# Designing a minibinder against L-threonylcarbamoyladenylate synthase

The target is L-threonylcarbamoyladenylate synthase from a Chloroflexota bacterium.

Target sequence: MAEIISQSDGQALDLAVGALKAGELVVYPTDTVYGLGAAAGNEEAVKRLFVAKGRSPWKAVPLLVADAMMATGVAEITPVAHKLMAALWPGALTIVMRRLDSYHSAALAGGDTVALRVPDHDFARDMIAALGEPVVGTSANRSGGRVAVSAAEAAFQFGEMVAVAVDGGRATGVESTILDITQGGGPVIVRDGAVTQEEIETALGRPLGAAGEKKEAAE

Starting binder: MPSDEDREAFRRLARIIRDAAASSEDLLEDKDFSDRLFEQIADIEDADLRERLGLLYYEKLDEKRAQ

Predicted starting complex, target first:
Amino acid sequence: MAEIISQSDGQALDLAVGALKAGELVVYPTDTVYGLGAAAGNEEAVKRLFVAKGRSPWKAVPLLVADAMMATGVAEITPVAHKLMAALWPGALTIVMRRLDSYHSAALAGGDTVALRVPDHDFARDMIAALGEPVVGTSANRSGGRVAVSAAEAAFQFGEMVAVAVDGGRATGVESTILDITQGGGPVIVRDGAVTQEEIETALGRPLGAAGEKKEAAE
Amino acid sequence: MPSDEDREAFRRLARIIRDAAASSEDLLEDKDFSDRLFEQIADIEDADLRERLGLLYYEKLDEKRAQ
Repeated sequence: MAEIISQSDGQALDLAVGALKAGELVVYPTDTVYGLGAAAGNEEAVKRLFVAKGRSPWKAVPLLVADAMMATGVAEITPVAHKLMAALWPGALTIVMRRLDSYHSAALAGGDTVALRVPDHDFARDMIAALGEPVVGTSANRSGGRVAVSAAEAAFQFGEMVAVAVDGGRATGVESTILDITQGGGPVIVRDGAVTQEEIETALGRPLGAAGEKKEAAE
Repeated sequence: MPSDEDREAFRRLARIIRDAAASSEDLLEDKDFSDRLFEQIADIEDADLRERLGLLYYEKLDEKRAQ
């Protein structure tokens, strides 16, 4: 039922963006895992995404942005955030930041923070840029299930709930690292992933050990 | 074809959603209630039944908020 189309097909970008603008769900490749996407500003599309995932509306999902400029319209960019973004974006680092008072999305589950990433994937960034707003960046699997490393696996899992699935080949299956920079004790890694603690410390110019302890992964 | 187990779970969870919506308390807006509900929905194998339950939840939540 979902239309599967290669990212190299000349119509792939227009079909994915058209579906997102219409409030439909899209499966798309990234540098980590396949994503399940909805336009972040479309409340009904986000609700459909949570239904498809079987995810409680109180469990926020991350957003992908096309570049650092788009991130400035979503979250407060502190000096710490700026260093991380400059060094590690595009890349497999998700940064939890305080959202701007002016920014709202059902994907944030009513919270005051937002998890953002610029994916290191040309099609994904082009799709988000052409959409003109953030896209939900949650893994393309049911909650608690295995991450999908192919468009076919992801599309099959969601059936008719996904309008378009973009095939970008096999994903690595290694999820992004999630770093929370909103805590009073400094940055805390809340999920280990593709970006190492050493890479984060190099970007910051200091160790994380004094800032706090790691937490159990949450999504 | 959904299994008998899935159909039974569907009917039970749909009733729970409707009862929560009819309650004088704001159960559908309660995080713990909603989290437990969606964990049970996720156990249903049939994707169509899961989708119908999720849509019912949001329908009832939206109706309650409009009052």

Every structure and binding effect described here is computed, not measured.

1. Q: What does L28E do in a binder loop? A: It is predicted to weaken binding, so the starting binder remains the parent sequence. L28 only grazes target W58, and the mutant cannot be placed reliably on the target. So faint a contact does little to explain the loss.

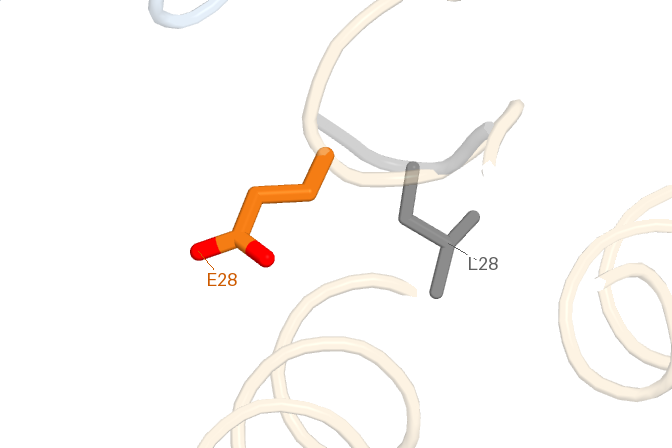
L28E, with the old side chain gray and the new one orange; target residues are blue in close-ups, though none is near enough to appear here. In every panel, a dashed line is a polar contact in that particular model; a bond that most other predictions lack is treated as absent in the text.

2. Q: How do F38V, E51S, Y57N and D62E fare together? A: Predicted affinity falls sharply, and no dependable binding mode emerges. In the parent sequence, F38 lies against target R55, S56 and P57, E51 against target V51 and M161, and Y57 against target P57, while D62 forms a salt bridge with target K47. Removing two rings from the target's loop is a plausible cause, but no change is isolated.

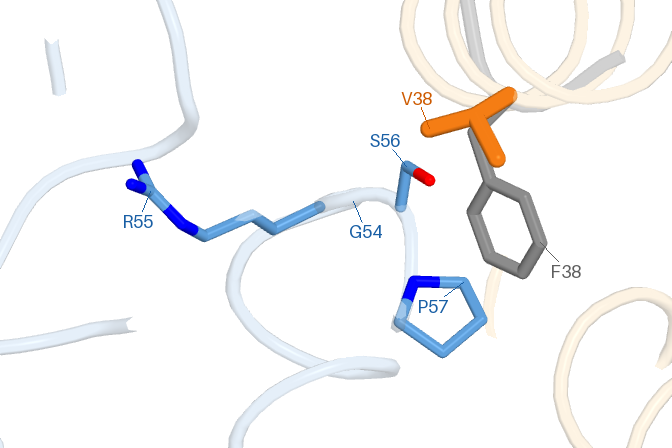
F38V, overlaid on the parent's pose, with target G54, R55, S56 and P57.

3. Q: Does reversing a charge with E51R matter? A: Predicted affinity is essentially unchanged, and the parent sequence stays. Arginine in this helix 3 position touches target V51 and M161 just as glutamate does, suggesting that these nonpolar neighbors have little preference between the charges.

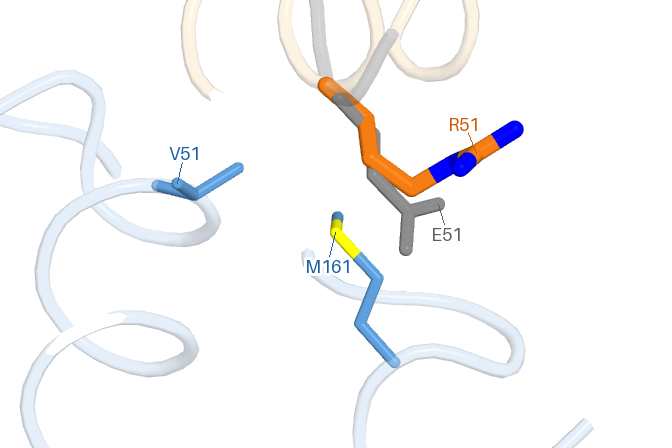
E51R beside target V51 and M161.

4. Q: What about S24P with L55Y? A: This mutant comes out ahead in the prediction and becomes the parent sequence. Binder loop position 24 makes no lasting contact either way. On helix 3, L55 hardly reaches target V51, whereas tyrosine rests against both V51 and M161. Fuller coverage of that hydrophobic patch may explain the gain, though the proline could contribute.

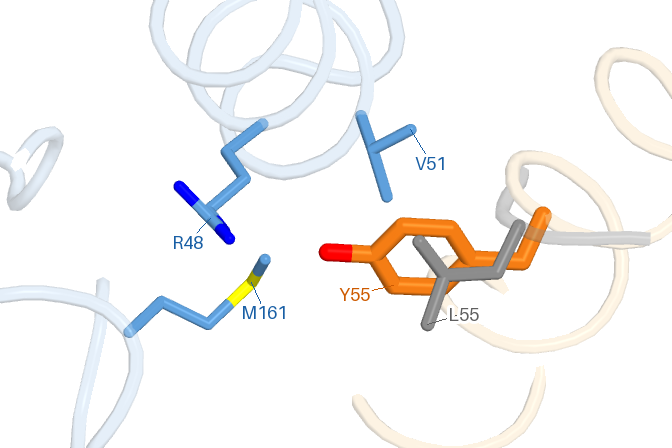
L55Y with target R48, V51 and M161.

5. Q: What happens with E51M and Y55K? A: The pair is predicted to destabilize the complex and is dropped. M51 keeps the contact with target M161 but loses target V51. K55 merely brushes V51, where tyrosine covered both residues, so the patch appears less well covered.

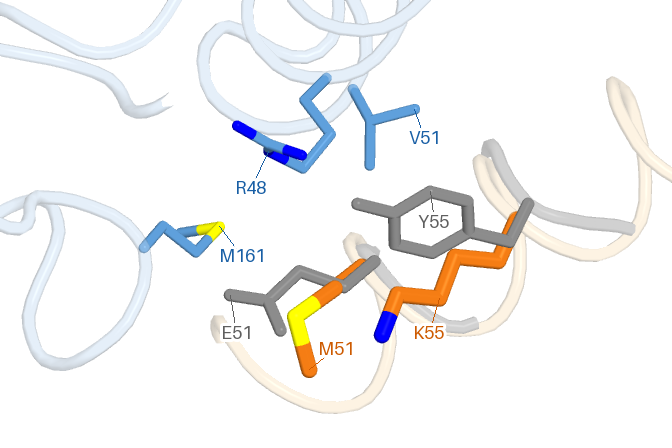
E51M and Y55K with target R48, V51 and M161.

6. Q: How does E51A perform alone? A: Predicted affinity rises, and the change is kept. Alanine retains target M161 and gives up target V51. Elsewhere, binder A42 meets target S143, binder A47 meets target F158, and binder R50 hydrogen-bonds to the backbone of target A52, although binder S34 loses its hydrogen bond to target W58. The smaller side chain may let the helices settle into a better fit.

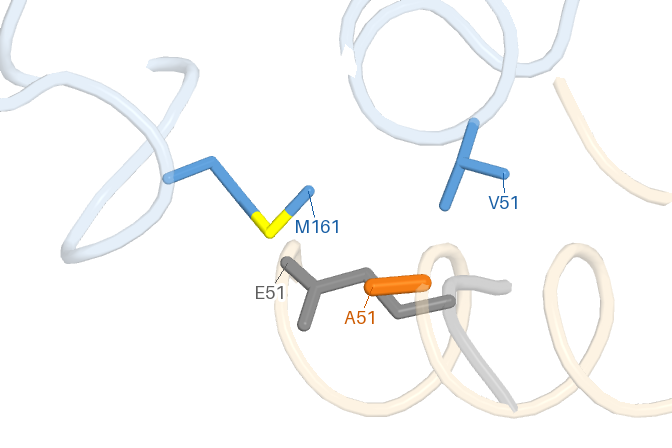
E51A next to target V51 and M161.

7. Q: What is the effect of A42E with A47H? A: The mutant comes out behind in the prediction, so both alanines stay. On helix 2, E42 keeps alanine's contacts with target G54, R142 and S143 and adds a hydrogen bond to S143. On helix 3, H47 touches target G159 as well as F158. These added contacts do not explain the decline; burying larger polar groups may cost more than it returns.

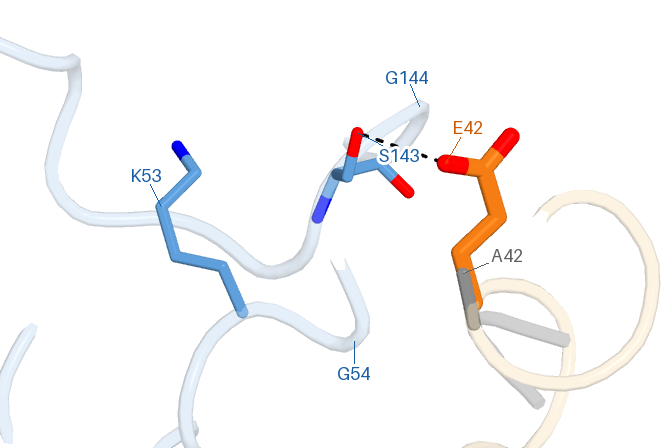
A42E among target K53, G54, S143 and G144.

8. Q: What does K31R do on helix 2? A: It is predicted to weaken binding greatly and is not adopted here. Lysine and arginine are both positive, and both lie against target W58, so the contacts offer no explanation.

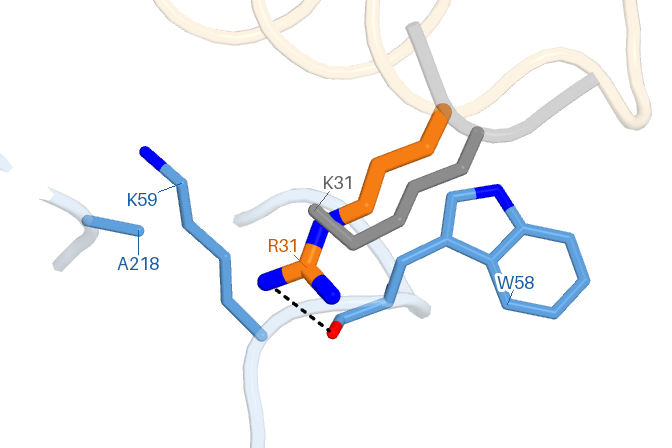
K31R with target W58, K59 and A218.

9. Q: And S34V, one turn along the helix? A: Predicted affinity rises substantially, giving a new parent sequence. Serine only skims target S56 and W58, while valine nestles against target P57 and W58. Its compact hydrocarbon side chain probably suits those two rings better than a hydroxyl does.

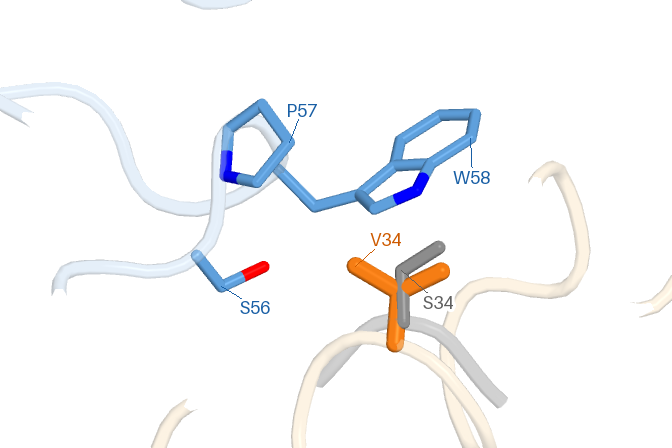
S34V beside target S56, P57 and W58.

10. Q: How does I41H fare, also on helix 2? A: It comes out far behind in the prediction, and isoleucine stays. Histidine sits against target G54, which isoleucine scarcely reaches, so lost contact is not the explanation. A polar ring may fit poorly here or disturb the binder's own packing.

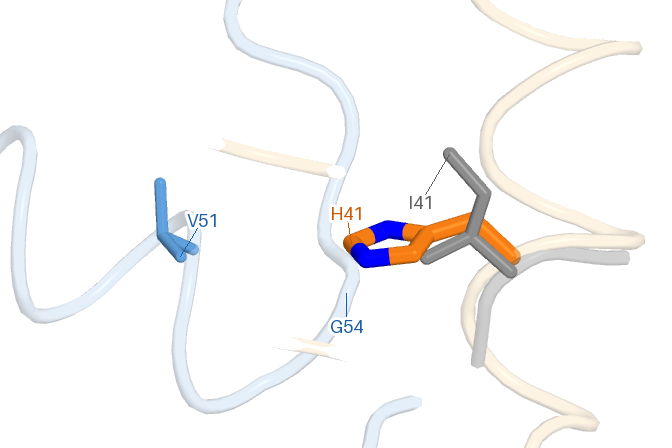
I41H near target V51 and G54.

11. Q: What comes of combining E8R, K31R, D43E and Y55E? A: The set is predicted to destabilize the complex severely and is discarded. Binder position 55 loses target V51, position 43 loses a faint contact with target R142, and binder R50 leaves target G54. R31 still meets target W58, and position 8 stays out of contact. Trading a ring for a charge beside V51 could be costly, but K31R already fared badly alone.

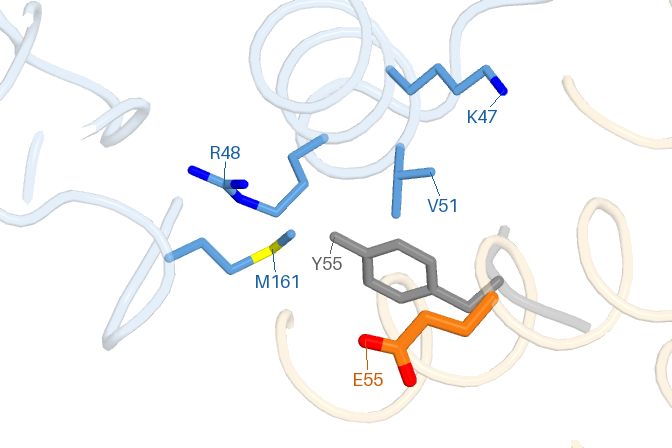
Y55E with target K47, R48, V51 and M161.

12. Q: What about K31E, V34T, A51R and Y55L? A: Predicted affinity drops steeply, with no trustworthy placement on the target, and the parent sequence stands. Its K31 and V34 both touch target W58, A51 touches target M161, and Y55 touches target V51. Disturbing both hydrophobic patches at once is a likely cause, though the blame cannot be divided.

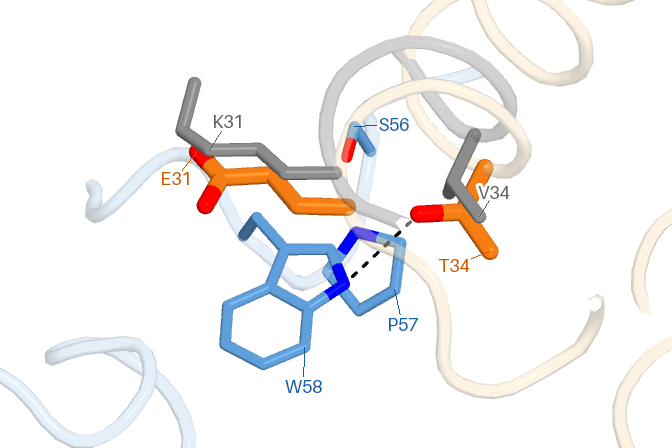
V34T and K31E with target S56, P57 and W58.

13. Q: How do P24D, K31E, A42P and A66R turn out? A: They are predicted to weaken binding greatly, leave the pose uncertain, and are set aside. Binder P24 and A66 have no regular target partner, but K31 meets target W58, and A42 makes a backbone hydrogen bond to target R142. Proline could distort helix 2 there, although it is not tested alone.

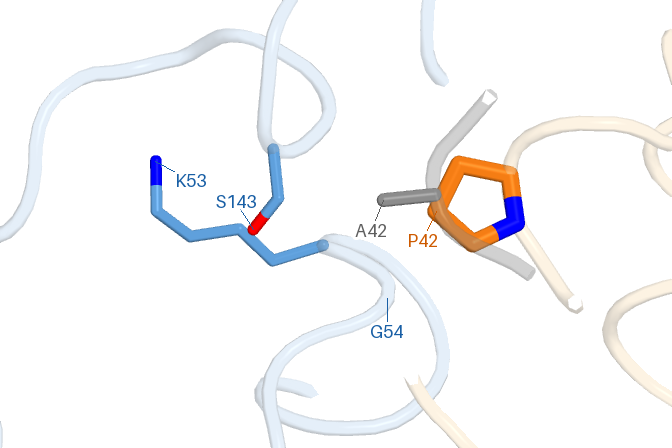
A42P near target K53, G54 and S143.

14. Q: What do E8R, A21G, K31R and R36A do together? A: They are predicted to strengthen binding, and all four enter the parent sequence. Binder positions 8 and 21 on helix 1 and 36 on helix 2 have no persistent target contact before or after. R31 stays on target W58, and binder Y55 regains target M161. The benefit may be indirect, and the effect of K31R seems to depend on the surrounding sequence.

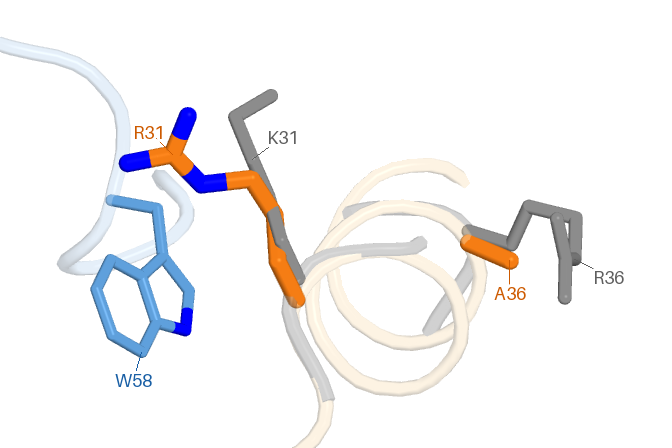
K31R and R36A with target W58.

15. Q: What happens with the larger side chains of V34W and A47R? A: The mutant falls far behind in the prediction, lacks a reliable pose, and is not kept. In the parent sequence, V34 fits against target P57 and W58, and A47 against target F158. One or both sites may lack room for the extra bulk.

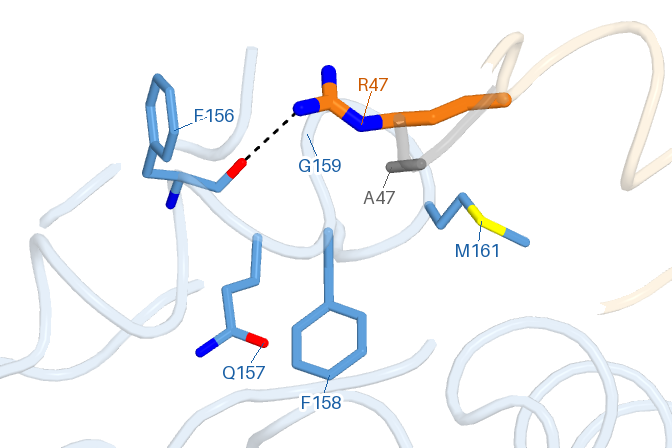
A47R with target F156, Q157, F158, G159 and M161.

16. Q: How about F38L, E39W, E45A and Y58Q? A: Predicted affinity plunges and no clear binding mode remains, so the parent sequence is retained. Binder F38 spans target G54 through P57, and binder Y58 leans on target K47 and V51. Binder E39 and E45 only graze target K59 and R142, respectively. Losing the two aromatic contacts is a reasonable but unproven explanation.

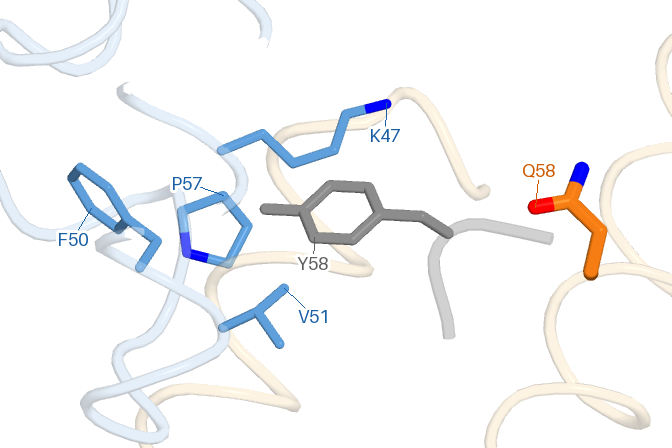
Y58Q, overlaid on the parent's pose, with target K47, F50, V51 and P57.

17. Q: What is the result of R31E with Y55A? A: The pair is predicted to destabilize the complex markedly, and neither change is kept. E31 still touches target W58, but A55 reaches neither target V51 nor M161. Binder R50 also loses target G54, and binder Y57 loses target P57. Removing the tyrosine may loosen the wider interface, though the charge reversal could share responsibility.

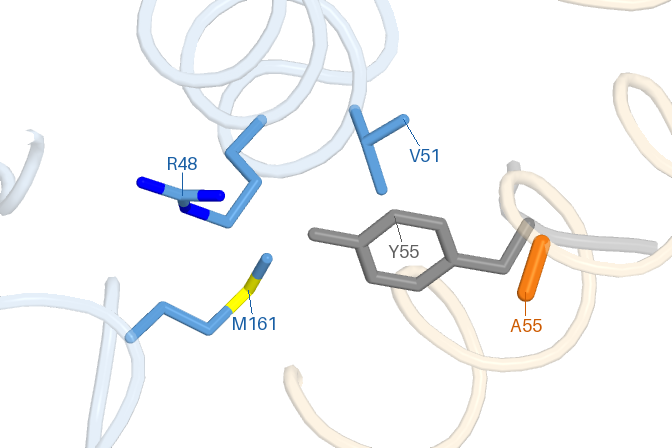
Y55A with target R48, V51 and M161.

The best design overall is mutant 14, which carries E8R, A21G, S24P, K31R, S34V, R36A, E51A and L55Y. It comes out far ahead of the starting binder in the prediction, with a confidently modelled interface.

Final binder: MPSDEDRRAFRRLARIIRDAGASPEDLLEDRDFVDALFEQIADIEDADLRARLGYLYYEKLDEKRAQ

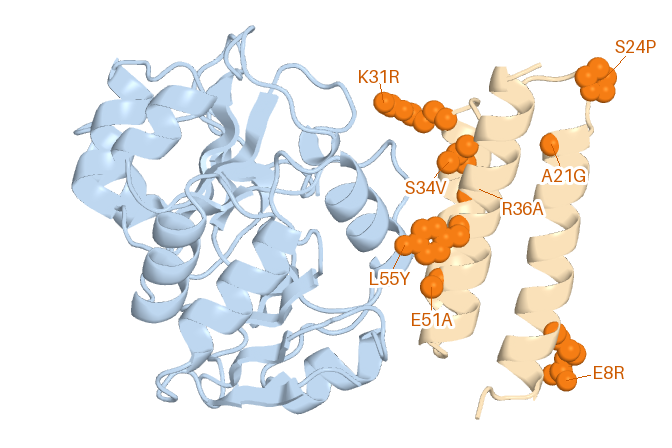
The final complex, with the target pale blue, the binder pale orange and the side chains that differ from the start as orange spheres.

What does this target want from a binder? Along helix 2, the predictions favor close packing on the target loop from G54 to W58. That means a compact hydrophobic residue such as valine at binder position 34, an aromatic ring at 38, and D35 to hydrogen-bond with target S56. Binder position 31 also meets target W58, with the choice of lysine or arginine depending on context.

Along helix 3, the predictions favor tyrosine at 55 over target V51 and M161, supported by binder Y57 on target P57 and binder Y58 on target K47 and V51. Binder R50 supplies hydrogen bonds to the backbone of target A52 and Q157. Alanine is favored at binder position 51 and, on the weaker evidence of combined changes, at 42 and 47.

The predictions argue against histidine at binder position 41, and against combinations that strip away interface aromatics, put glutamate at 31 or a charge at 55, or crowd positions 34, 42 and 47. Extra contacts alone do not ensure higher predicted affinity: the size and polarity of the side chain also appear to matter.